User: The target is the ribosomal protein L7A from Bacillales. Its site mixes exposed hydrophobic side chains with acidic and basic ones, so an antibody Fv has to cover greasy surface while accommodating both kinds of charge.

Target: MSYEKVAQANQSIIIGAKQVIKSIKHGDALEVVVAENAERRITDKVLKAANDYDVPITFVESMKKLGEASGIDVGAAAVAINK

Starting Fv: VH: EVQLVQSGAEVKKPGASVKVSCKASGYTFTDYWMHWVRQAPGQGLEWIGGILPDTGFPYYRRKFQGRVTMTADTSTSTVYMELSSLRSEDTAVYYCARIPLGLLKSGSENRYWGQGTLVTVSS VL: DVQVTQSPSSLSASVGDRVTITCRSSQSLLISLGVESLSWYLHKPGKAPQLLIYDASNRASGVPDRFSGSGSGTDFTLTISSLQPEDFATYYCLQNLTLPLTFGQGTKVEIK

In silico complex, binder last:
């Protein structure tokens, strides 16, 4: 499962749209997971950075599940899996 | 009913650009990614990129980054793909399509393809 | 990028034969809810590609029962239980979990 990939990468993940964008721009992100039910204005910036830096994007349906997979009490709009 | 209608065939010289249109009808244009796929003679299907019209932000396959521009015009429900610096290997049929991506818009809703646009690049 | 590799690249078969085409992904295509993000397309010259199977195993509207999809994780199969004359085509798998989307190389099915 895409959520399991995030959970299994736990020490190599970056949580949150702004931090994910930084990871992308620094060349640290191997791939990014984005929640489809997150606000578009938040995920747009992640999408643009990922496109500009040629980083793969996987879409999942739920911020809540993505947050849980990331080990946090709140939803996550985006998560990076770092190298 | 859902329809994707593309602009007509184009003949171009090497070094030129081409802009193909894809007019959508029968559904909420801004809710679905629009993808572009091509097939050159004797070759397989090749995904070029996609755009979500709601946001206007595209994602391109690396091979086309720098030569392709995708835009969406929500007032006309039309997506455009422009490919610049054309070469003979860009000769292909170009399709716009709704392709399954993620769960929120299921694959049953993402099965519609345009009729294809032949772009021929020749001296 | 997620790569998908089809096998075989081509095959010849007779009307009525059972045909099996495989698709292997470089990483798991499982999304939540137990759904595999793998599609199968049929493509004939002069026509748009036609979706046959979505989510690895679901037939698209209007697709005959002789087409079936199976598999999970990284290994997927399209089966045509009894090949018909109209099934001459090239078949493609597509992973649609991760951007960039990637098609398999295609399998050309020819009648003997």
């Amino acid at each position: 499962m895409s959520y399991e990939k995030v959970a299994q990468a736990n020490q190599s993940i970056i949580i949150g749209a702004k931090q994910v964008i930084k990871s992308i721009k620094h060349g640290d992100a191997l791939e990014v997971v984005v929640a489809e039910n997150a606000e578009r204005r938040i995920t747009d910036k992640v999408l643009k950075a990922a496109n500009d830096y040629d980083v793969p994007i996987t879409f999942v349906e739920s911020m809540k599940k993505l947050g849980e997979a990331s080990g946090i009490d709140v939803g996550a709009a985006a998560v990076a899996i770092n190298k | 009913e859902v329809q994707l209608v593309q602009s007509g065939a184009e003949v171009k010289k090497p070094g030129a650009s081409v802009k193909v249109s894809c007019k959508a009808s029968g559904y909420t244009f801004t809710d679905y990614w629009m993808h572009w796929v091509r097939q050159a003679p004797g070759q397989g299907l090749e995904w070029i990129g996609g755009i979500l019209p709601d946001t206007g932000f595209p994602y391109y396959r690396r091979k086309f980054q720098g030569r392709v521009t995708m835009t969406a015009d929500t007032s006309t429900s039309t997506v455009y793909m422009e490919l610049s610096s054309l070469r003979s290997e860009d000769t292909a049929v170009y399709y716009c399509a709704r392709i399954p991506l993620g769960l929120l818009k299921s694959g049953s809703e993402n099965r519609y393809w345009g009729q294809g646009t032949l772009v021929t690049v020749s001296s | 990028d997620v790569q998908v590799t089809q096998s075989p690249s081509s095959l010849s078969a007779s009307v009525g034969d059972r045909v099996t085409i495989t698709c292997r992904s470089s990483q798991s295509l499982l999304i939540s809810l137990g759904v595999e993000s793998l599609s199968w397309y049929l493509h004939k010259p002069g026509k748009a590609p036609q979706l046959l199977i979505y989510d690895a195993s679901n037939r698209a509207s209007g697709v005959p029962d002789r087409f079936s999809g199976s598999g999970s994780g990284t290994d997927f199969t399209l089966t045509i239980s009894s090949l018909q004359p109209e099934d001459f085509a090239t078949y493609y798998c597509l992973q649609n979990l991760t951007l960039p989307l990637t098609f398999g190389q295609g399998t050309k099915v020819e009648i003997k």

How does the Fv sit on this surface?

Model: The heavy chain meets the target helix running from Arg40 to Asn51, while the light chain touches the target's N-terminus and the strand around Thr58. Numbering is sequential along each chain. All structures and binding effects here are computed and would need experiments to confirm them. Each variant is compared with the parent, the best design so far.

User: Is heavy-chain F57V expected to increase affinity?

Model: Yes, an increase is expected, and this variant becomes the parent. Valine lies against target Asp44, Leu47 and Lys48, just as phenylalanine does. Elsewhere, light-chain Leu99 gains packing against target Ile57, and heavy-chain Leu101 leaves target Phe59. The contacts do not clearly explain the gain.

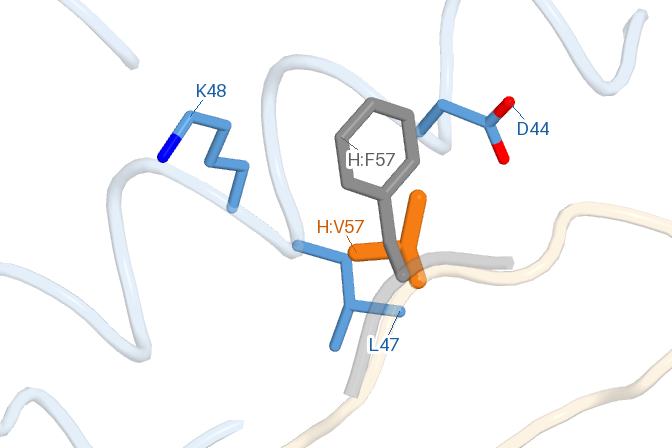
Heavy-chain F57V, with the old side chain gray, the new one orange, and target Asp44, Leu47 and Lys48 blue. The close-ups each come from a single predicted structure, whose polar contacts are dashed; the discussion ignores those that don't recur across predictions.

User: How does heavy-chain Y59E change affinity?

Model: It probably leaves it about unchanged, so the parent stays. The tyrosine rests against target Leu47, Ala50, Asn51 and Ile57 and hydrogen-bonds to the Val55 backbone. Glutamate makes no lasting contact, and the Fv docks differently, so the tie does not show that it can do the tyrosine's job.

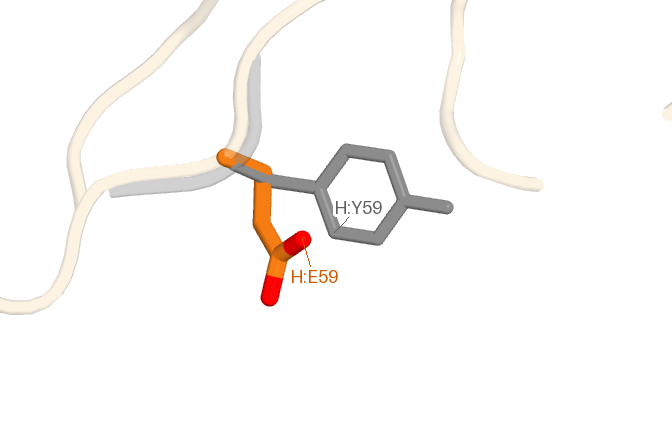
Heavy-chain Y59E, with the parent overlaid on the new pose and no target residue near enough to draw.

User: After heavy-chain Y59N, does the Fv bind more or less avidly?

Model: Apparently neither; predicted binding is about level, and the parent stays. Asparagine also gives up the tyrosine's contacts, and the Fv again takes a different position.

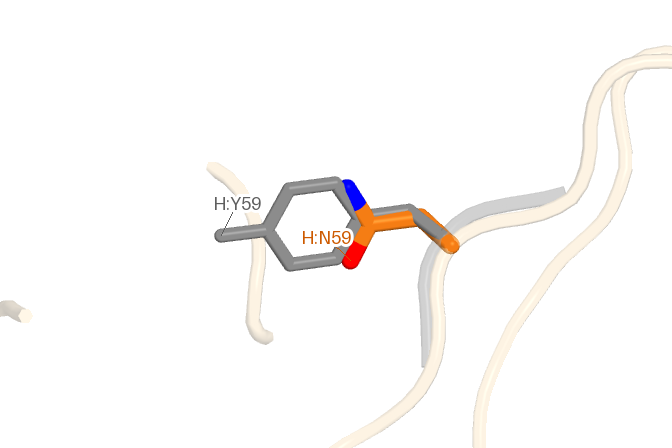
Heavy-chain Y59N, with the parent overlaid on the new pose and no target residue in range.

User: Sort heavy-chain T55R + Y59L + light-chain L99S: stronger binder, weaker binder, or no change.

Model: A much weaker binder is predicted. Arginine trades threonine's hydrogen bond to target Asp44 for a salt bridge, but sits near the positive target Arg40. Heavy-chain Leu59 keeps only target Asn51 and Ile57. Serine retains the backbone hydrogen bond to target Ile57 without leucine's packing. Repulsion and lost hydrophobic contact may both contribute.

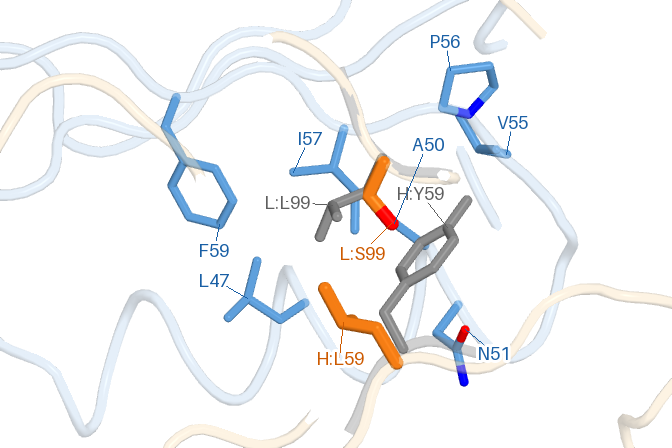
Heavy-chain Y59L + light-chain L99S near target Leu47, Asn51 and Ile57.

User: Should heavy-chain L52R + light-chain L30P increase affinity?

Model: Yes, an increase is expected, and both replacements enter the parent. Heavy-chain Leu52 touches only target Arg40. Arginine keeps that contact, forms salt bridges with target Glu36 and Asp44, hydrogen-bonds to Thr43 and reaches Phe59. Pairing with those acids plausibly outweighs the nearby positive charge. Proline touches target Met1 as leucine does, and heavy-chain Leu101 and Leu104 gain contact with target Phe59, while heavy-chain Leu103 leaves target Glu61. This variant alone cannot divide the credit.

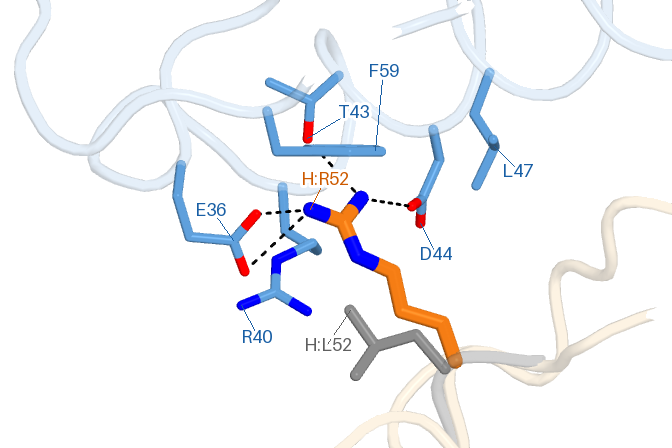
Heavy-chain L52R among target Glu36, Arg40, Thr43, Asp44 and Phe59.

User: What does heavy-chain R52K + Y59T do to affinity?

Model: It probably lowers it sharply. No reliable binding arrangement emerges, so new contacts cannot be read. Lysine keeps the charge but lacks arginine's broad hydrogen-bonding group, and threonine lacks tyrosine's reach; either could matter.

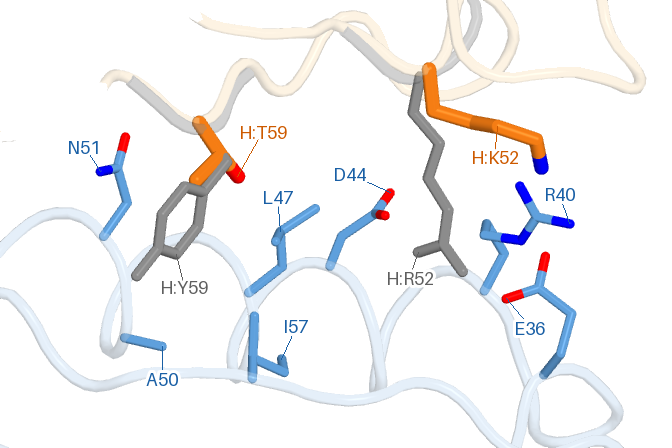
Heavy-chain R52K + Y59T laid onto the parent's pose, near target Glu36, Asp44, Leu47 and Ile57.

User: With heavy-chain Y59Q + L103R + light-chain P30V, is binding more or less avid?

Model: Far less avid, the prediction suggests, and the Fv shifts position. Glutamine and valine hold no steady contacts, giving up the tyrosine's patch and target Met1. Heavy-chain residue 103 leaves target Met1 and Val60 for a salt bridge with target Asp54 and hydrogen bonds to Ala50, Asn51 and Val55. These new polar contacts apparently do not repay the losses.

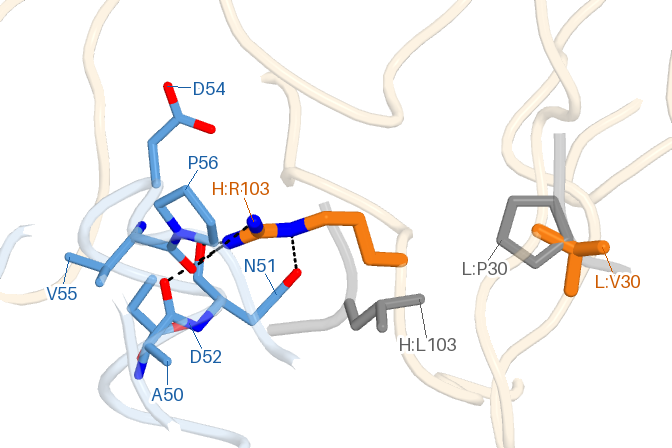
Heavy-chain L103R + light-chain P30V, with the parent overlaid on the new pose, showing target Ala50, Asn51, Asp54 and Val55.

User: Where does light-chain P30L + L33Y belong: stronger, weaker, or no change?

Model: No change is predicted, so the parent stays. Leucine swaps proline's packing against target Met1 for a backbone hydrogen bond to it. Tyrosine loses the contact that light-chain Leu33 makes with that methionine, and heavy-chain Leu101 leaves target Phe59. These contacts may be minor, or the changes may offset each other.

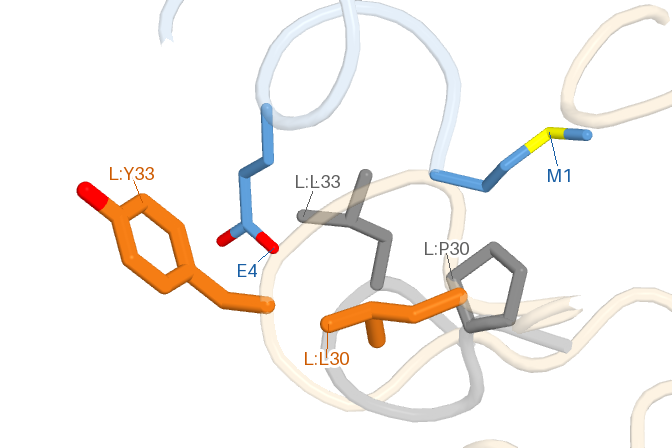
Light-chain P30L + L33Y beside target Met1 and Glu4.

User: Is heavy-chain T55N + Y59K + L104Y expected to raise affinity?

Model: No; a large decrease is expected, with no dependable docking. The replacements put at risk threonine's hydrogen bond to target Asp44, the tyrosine's patch, and leucine's packing against target Glu36, Phe59 and Glu61. None can be blamed individually.

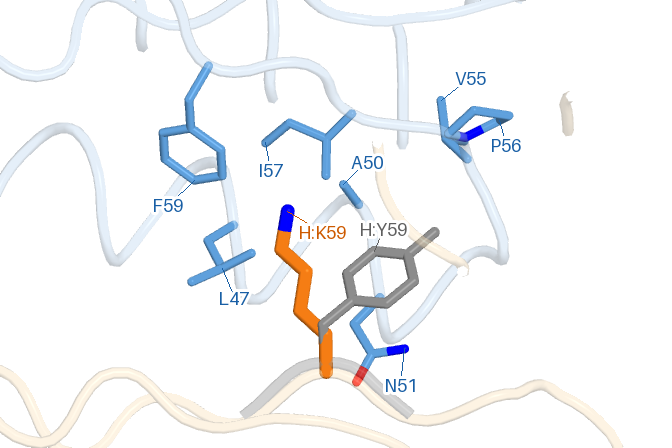
Heavy-chain Y59K laid onto the parent's pose, near target Leu47, Asn51, Val55 and Ile57.

User: How does light-chain P30L alone change affinity?

Model: It probably leaves it about the same, and the parent stays. Where proline rests on target Met1, leucine only grazes Ser2 and Glu4, and heavy-chain Leu101 again leaves target Phe59. Since undoing the proline costs little, the earlier paired gain most likely comes from heavy-chain L52R.

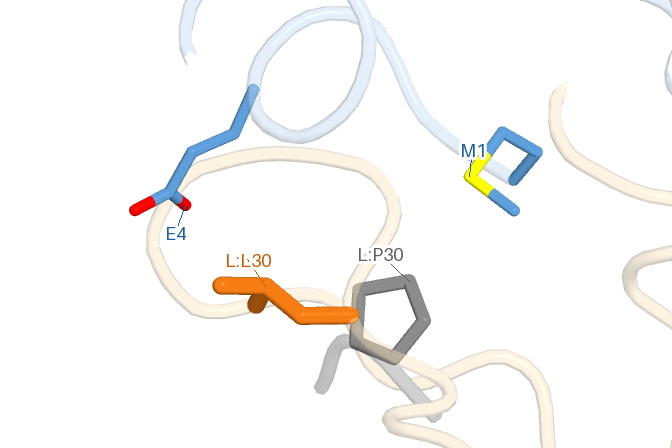
Light-chain P30L beside target Met1 and Glu4.

User: After heavy-chain R52E, does the Fv bind more or less avidly?

Model: Much less avidly, by prediction. Glutamate forms a salt bridge with target Arg40, but loses arginine's bridges to Glu36 and Asp44 and puts negative charge beside Asp44. Heavy-chain Trp33 and Leu104 also lose target Phe59, and new hydrogen bonds elsewhere do not compensate. The target's acids seem to matter more here than its arginine.

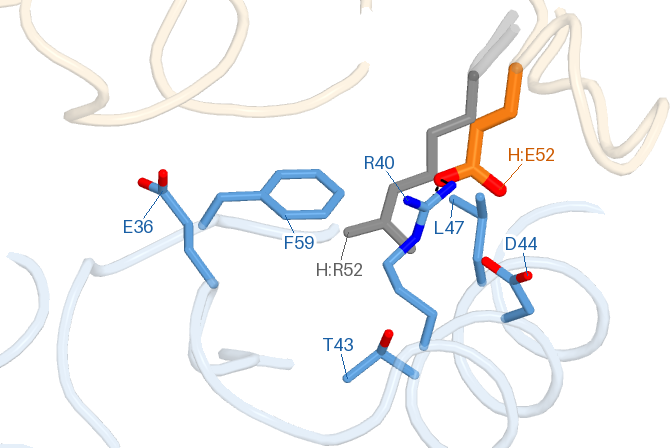
Heavy-chain R52E among target Glu36, Arg40, Thr43 and Asp44.

User: Classify heavy-chain Y59H as stronger, weaker, or unchanged.

Model: Far weaker is the prediction, and the complex has no trustworthy geometry. Histidine is aromatic but smaller and more polar, so it may fail to cover target Leu47 and Ile57 while also reaching the Val55 backbone.

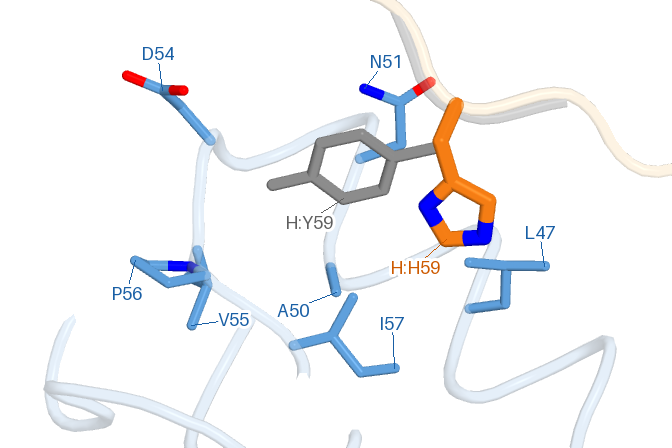
Heavy-chain Y59H laid onto the parent's pose, near target Leu47, Asn51, Val55 and Ile57.

User: Would heavy-chain Y59R increase affinity?

Model: No; a steep decrease is expected, again without a reliable structure. Arginine has length and hydrogen-bond donors, but presumably its charged tip is a poor substitute for a ring on this largely nonpolar patch.

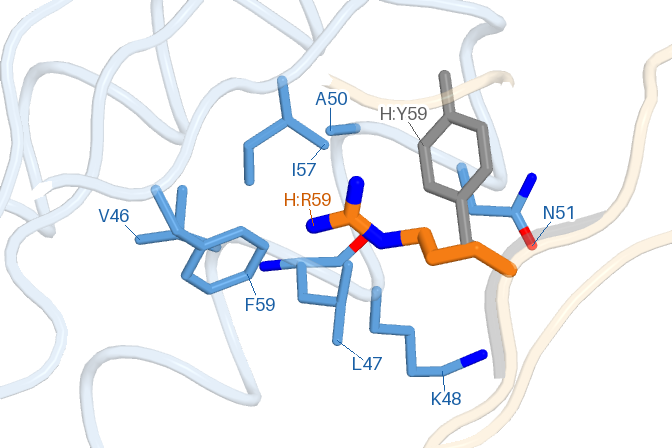
Heavy-chain Y59R laid onto the parent's pose, near target Leu47, Lys48, Asn51 and Ile57.

User: How does heavy-chain R52H + light-chain L99V affect affinity?

Model: It probably lowers it greatly. Histidine, shorter and mostly neutral, touches only target Arg40 and loses arginine's salt bridges and hydrogen bond. Valine keeps the backbone bond to target Ile57 but not leucine's packing. The lost bridges fit the heavy-chain R52E result, though either replacement could contribute.

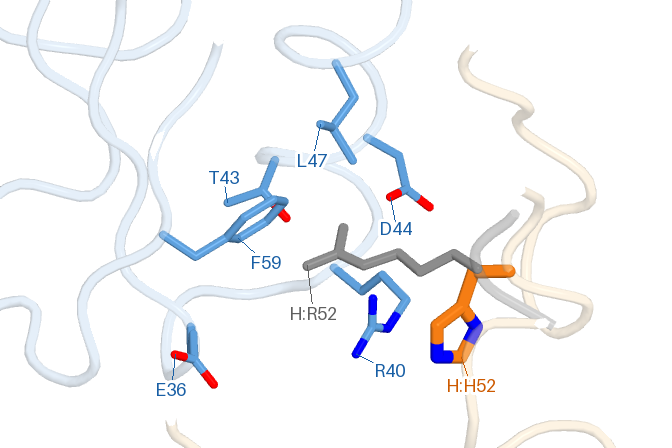
Heavy-chain R52H among target Glu36, Arg40, Thr43 and Asp44.

User: Does heavy-chain W33S + Y59R make binding more or less avid?

Model: Far less avid, as modelled, with no settled placement. Serine removes the large ring that covers target Leu47 and Phe59. Because Y59R alone already gives a large predicted drop, the cost of losing tryptophan remains unknown.

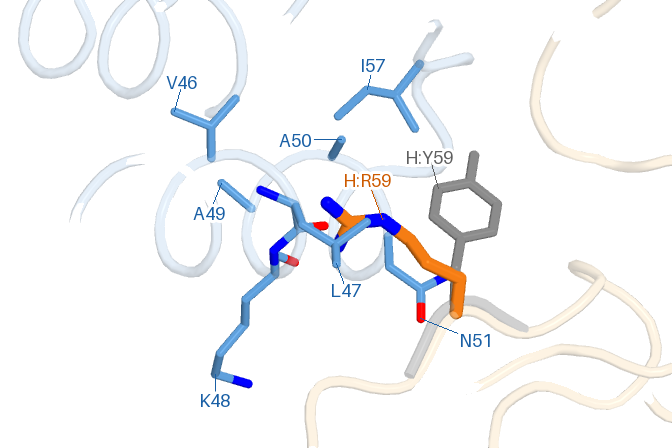
Heavy-chain Y59R from this pair laid onto the parent's pose, near target Leu47, Ala50 and Ile57.

User: Sort heavy-chain V57D + Y59N: stronger, weaker, or no change.

Model: Much weaker, by prediction, and the docking is uncertain. Aspartate would put negative charge where valine touches target Asp44 and Leu47. Y59N alone ties with an earlier parent, but in another pose, so that result cannot pin this loss on V57D.

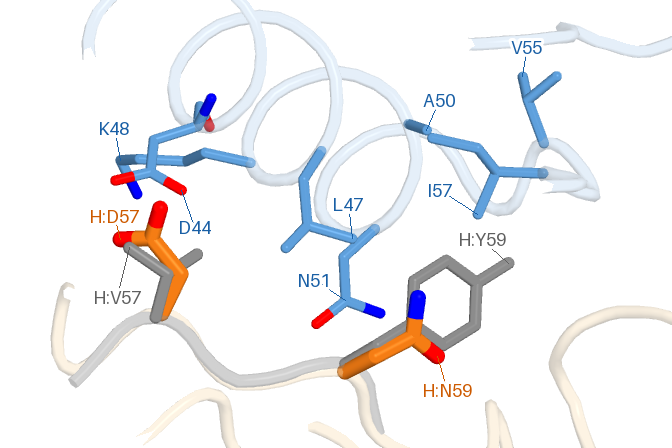
Heavy-chain V57D + Y59N laid onto the parent's pose, near target Asp44, Leu47, Asn51 and Ile57.

User: Is heavy-chain L101F + L103D + light-chain P30L expected to increase affinity?

Model: Yes, an increase is expected, and this becomes the parent. Phenylalanine keeps leucine's contact with target Phe59, now between aromatic side chains. Heavy-chain Leu103 simply touches target Met1 and Val60; aspartate keeps Val60, hydrogen-bonds to the side chain and backbone of target Ser2, and pairs backbones with target Phe59. A carboxylate suits such donors at the start of a helix. Light-chain Leu30 touches target Met1 and adds a backbone bond to it. P30L alone looks neutral, which points toward the heavy-chain pair without separating them.

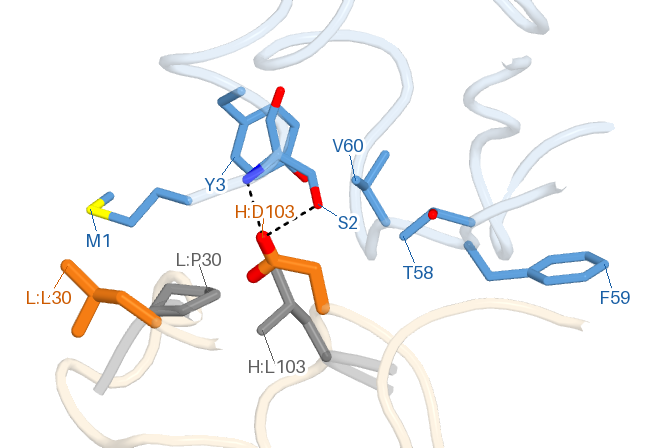
Heavy-chain L103D + light-chain P30L beside target Met1, Ser2, Phe59 and Val60.

User: How does heavy-chain D54I + Y59A + light-chain S32G change affinity?

Model: It probably lowers it severely, leaving no credible pose. The replacements remove the aspartate that pairs with target Arg40, the tyrosine ring, and the serine side chain against target Tyr3. Their effects cannot be separated.

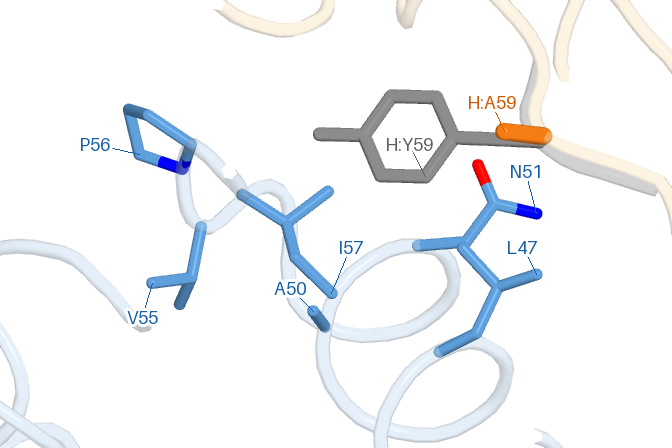
Heavy-chain Y59A near target Leu47, Ala50, Asn51 and Ile57.

User: Which design is best overall?

Model: The one with heavy-chain L52R + F57V + L101F + L103D, and light-chain position 30 back at leucine. It is predicted to bind far better than the start, with a confidently modelled interface.

Its sequence: VH: EVQLVQSGAEVKKPGASVKVSCKASGYTFTDYWMHWVRQAPGQGLEWIGGIRPDTGVPYYRRKFQGRVTMTADTSTSTVYMELSSLRSEDTAVYYCARIPFGDLKSGSENRYWGQGTLVTVSS VL: DVQVTQSPSSLSASVGDRVTITCRSSQSLLISLGVESLSWYLHKPGKAPQLLIYDASNRASGVPDRFSGSGSGTDFTLTISSLQPEDFATYYCLQNLTLPLTFGQGTKVEIK

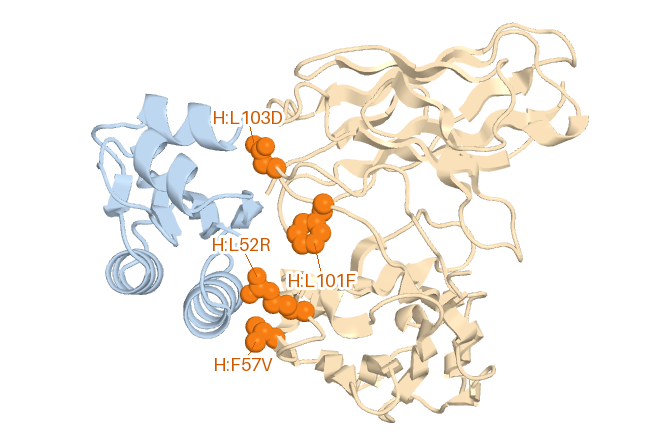
The whole final complex, with the target pale blue, the binder pale orange, and side chains that differ from the start as orange spheres.

User: What does this target want from a binder?

Model: On the heavy chain, the predictions favor arginine at 52 to bridge target Glu36 and Asp44, compact valine at 57 against the helix, and tyrosine at 59 to cover target Leu47 and Ile57 while bonding to the Val55 backbone. They also favor heavy-chain Phe101 and Asp103 together, facing target Phe59 and Ser2. Light-chain position 30 accepts leucine or proline. Heavy-chain Trp33 and light-chain Leu99 supply hydrophobic packing, though neither is tested alone.

The predictions argue against an acid at heavy-chain 52 and, less directly, against shorter side chains there. They also discourage replacing heavy-chain Tyr59: every variant without it either ties in a different pose or fares far worse.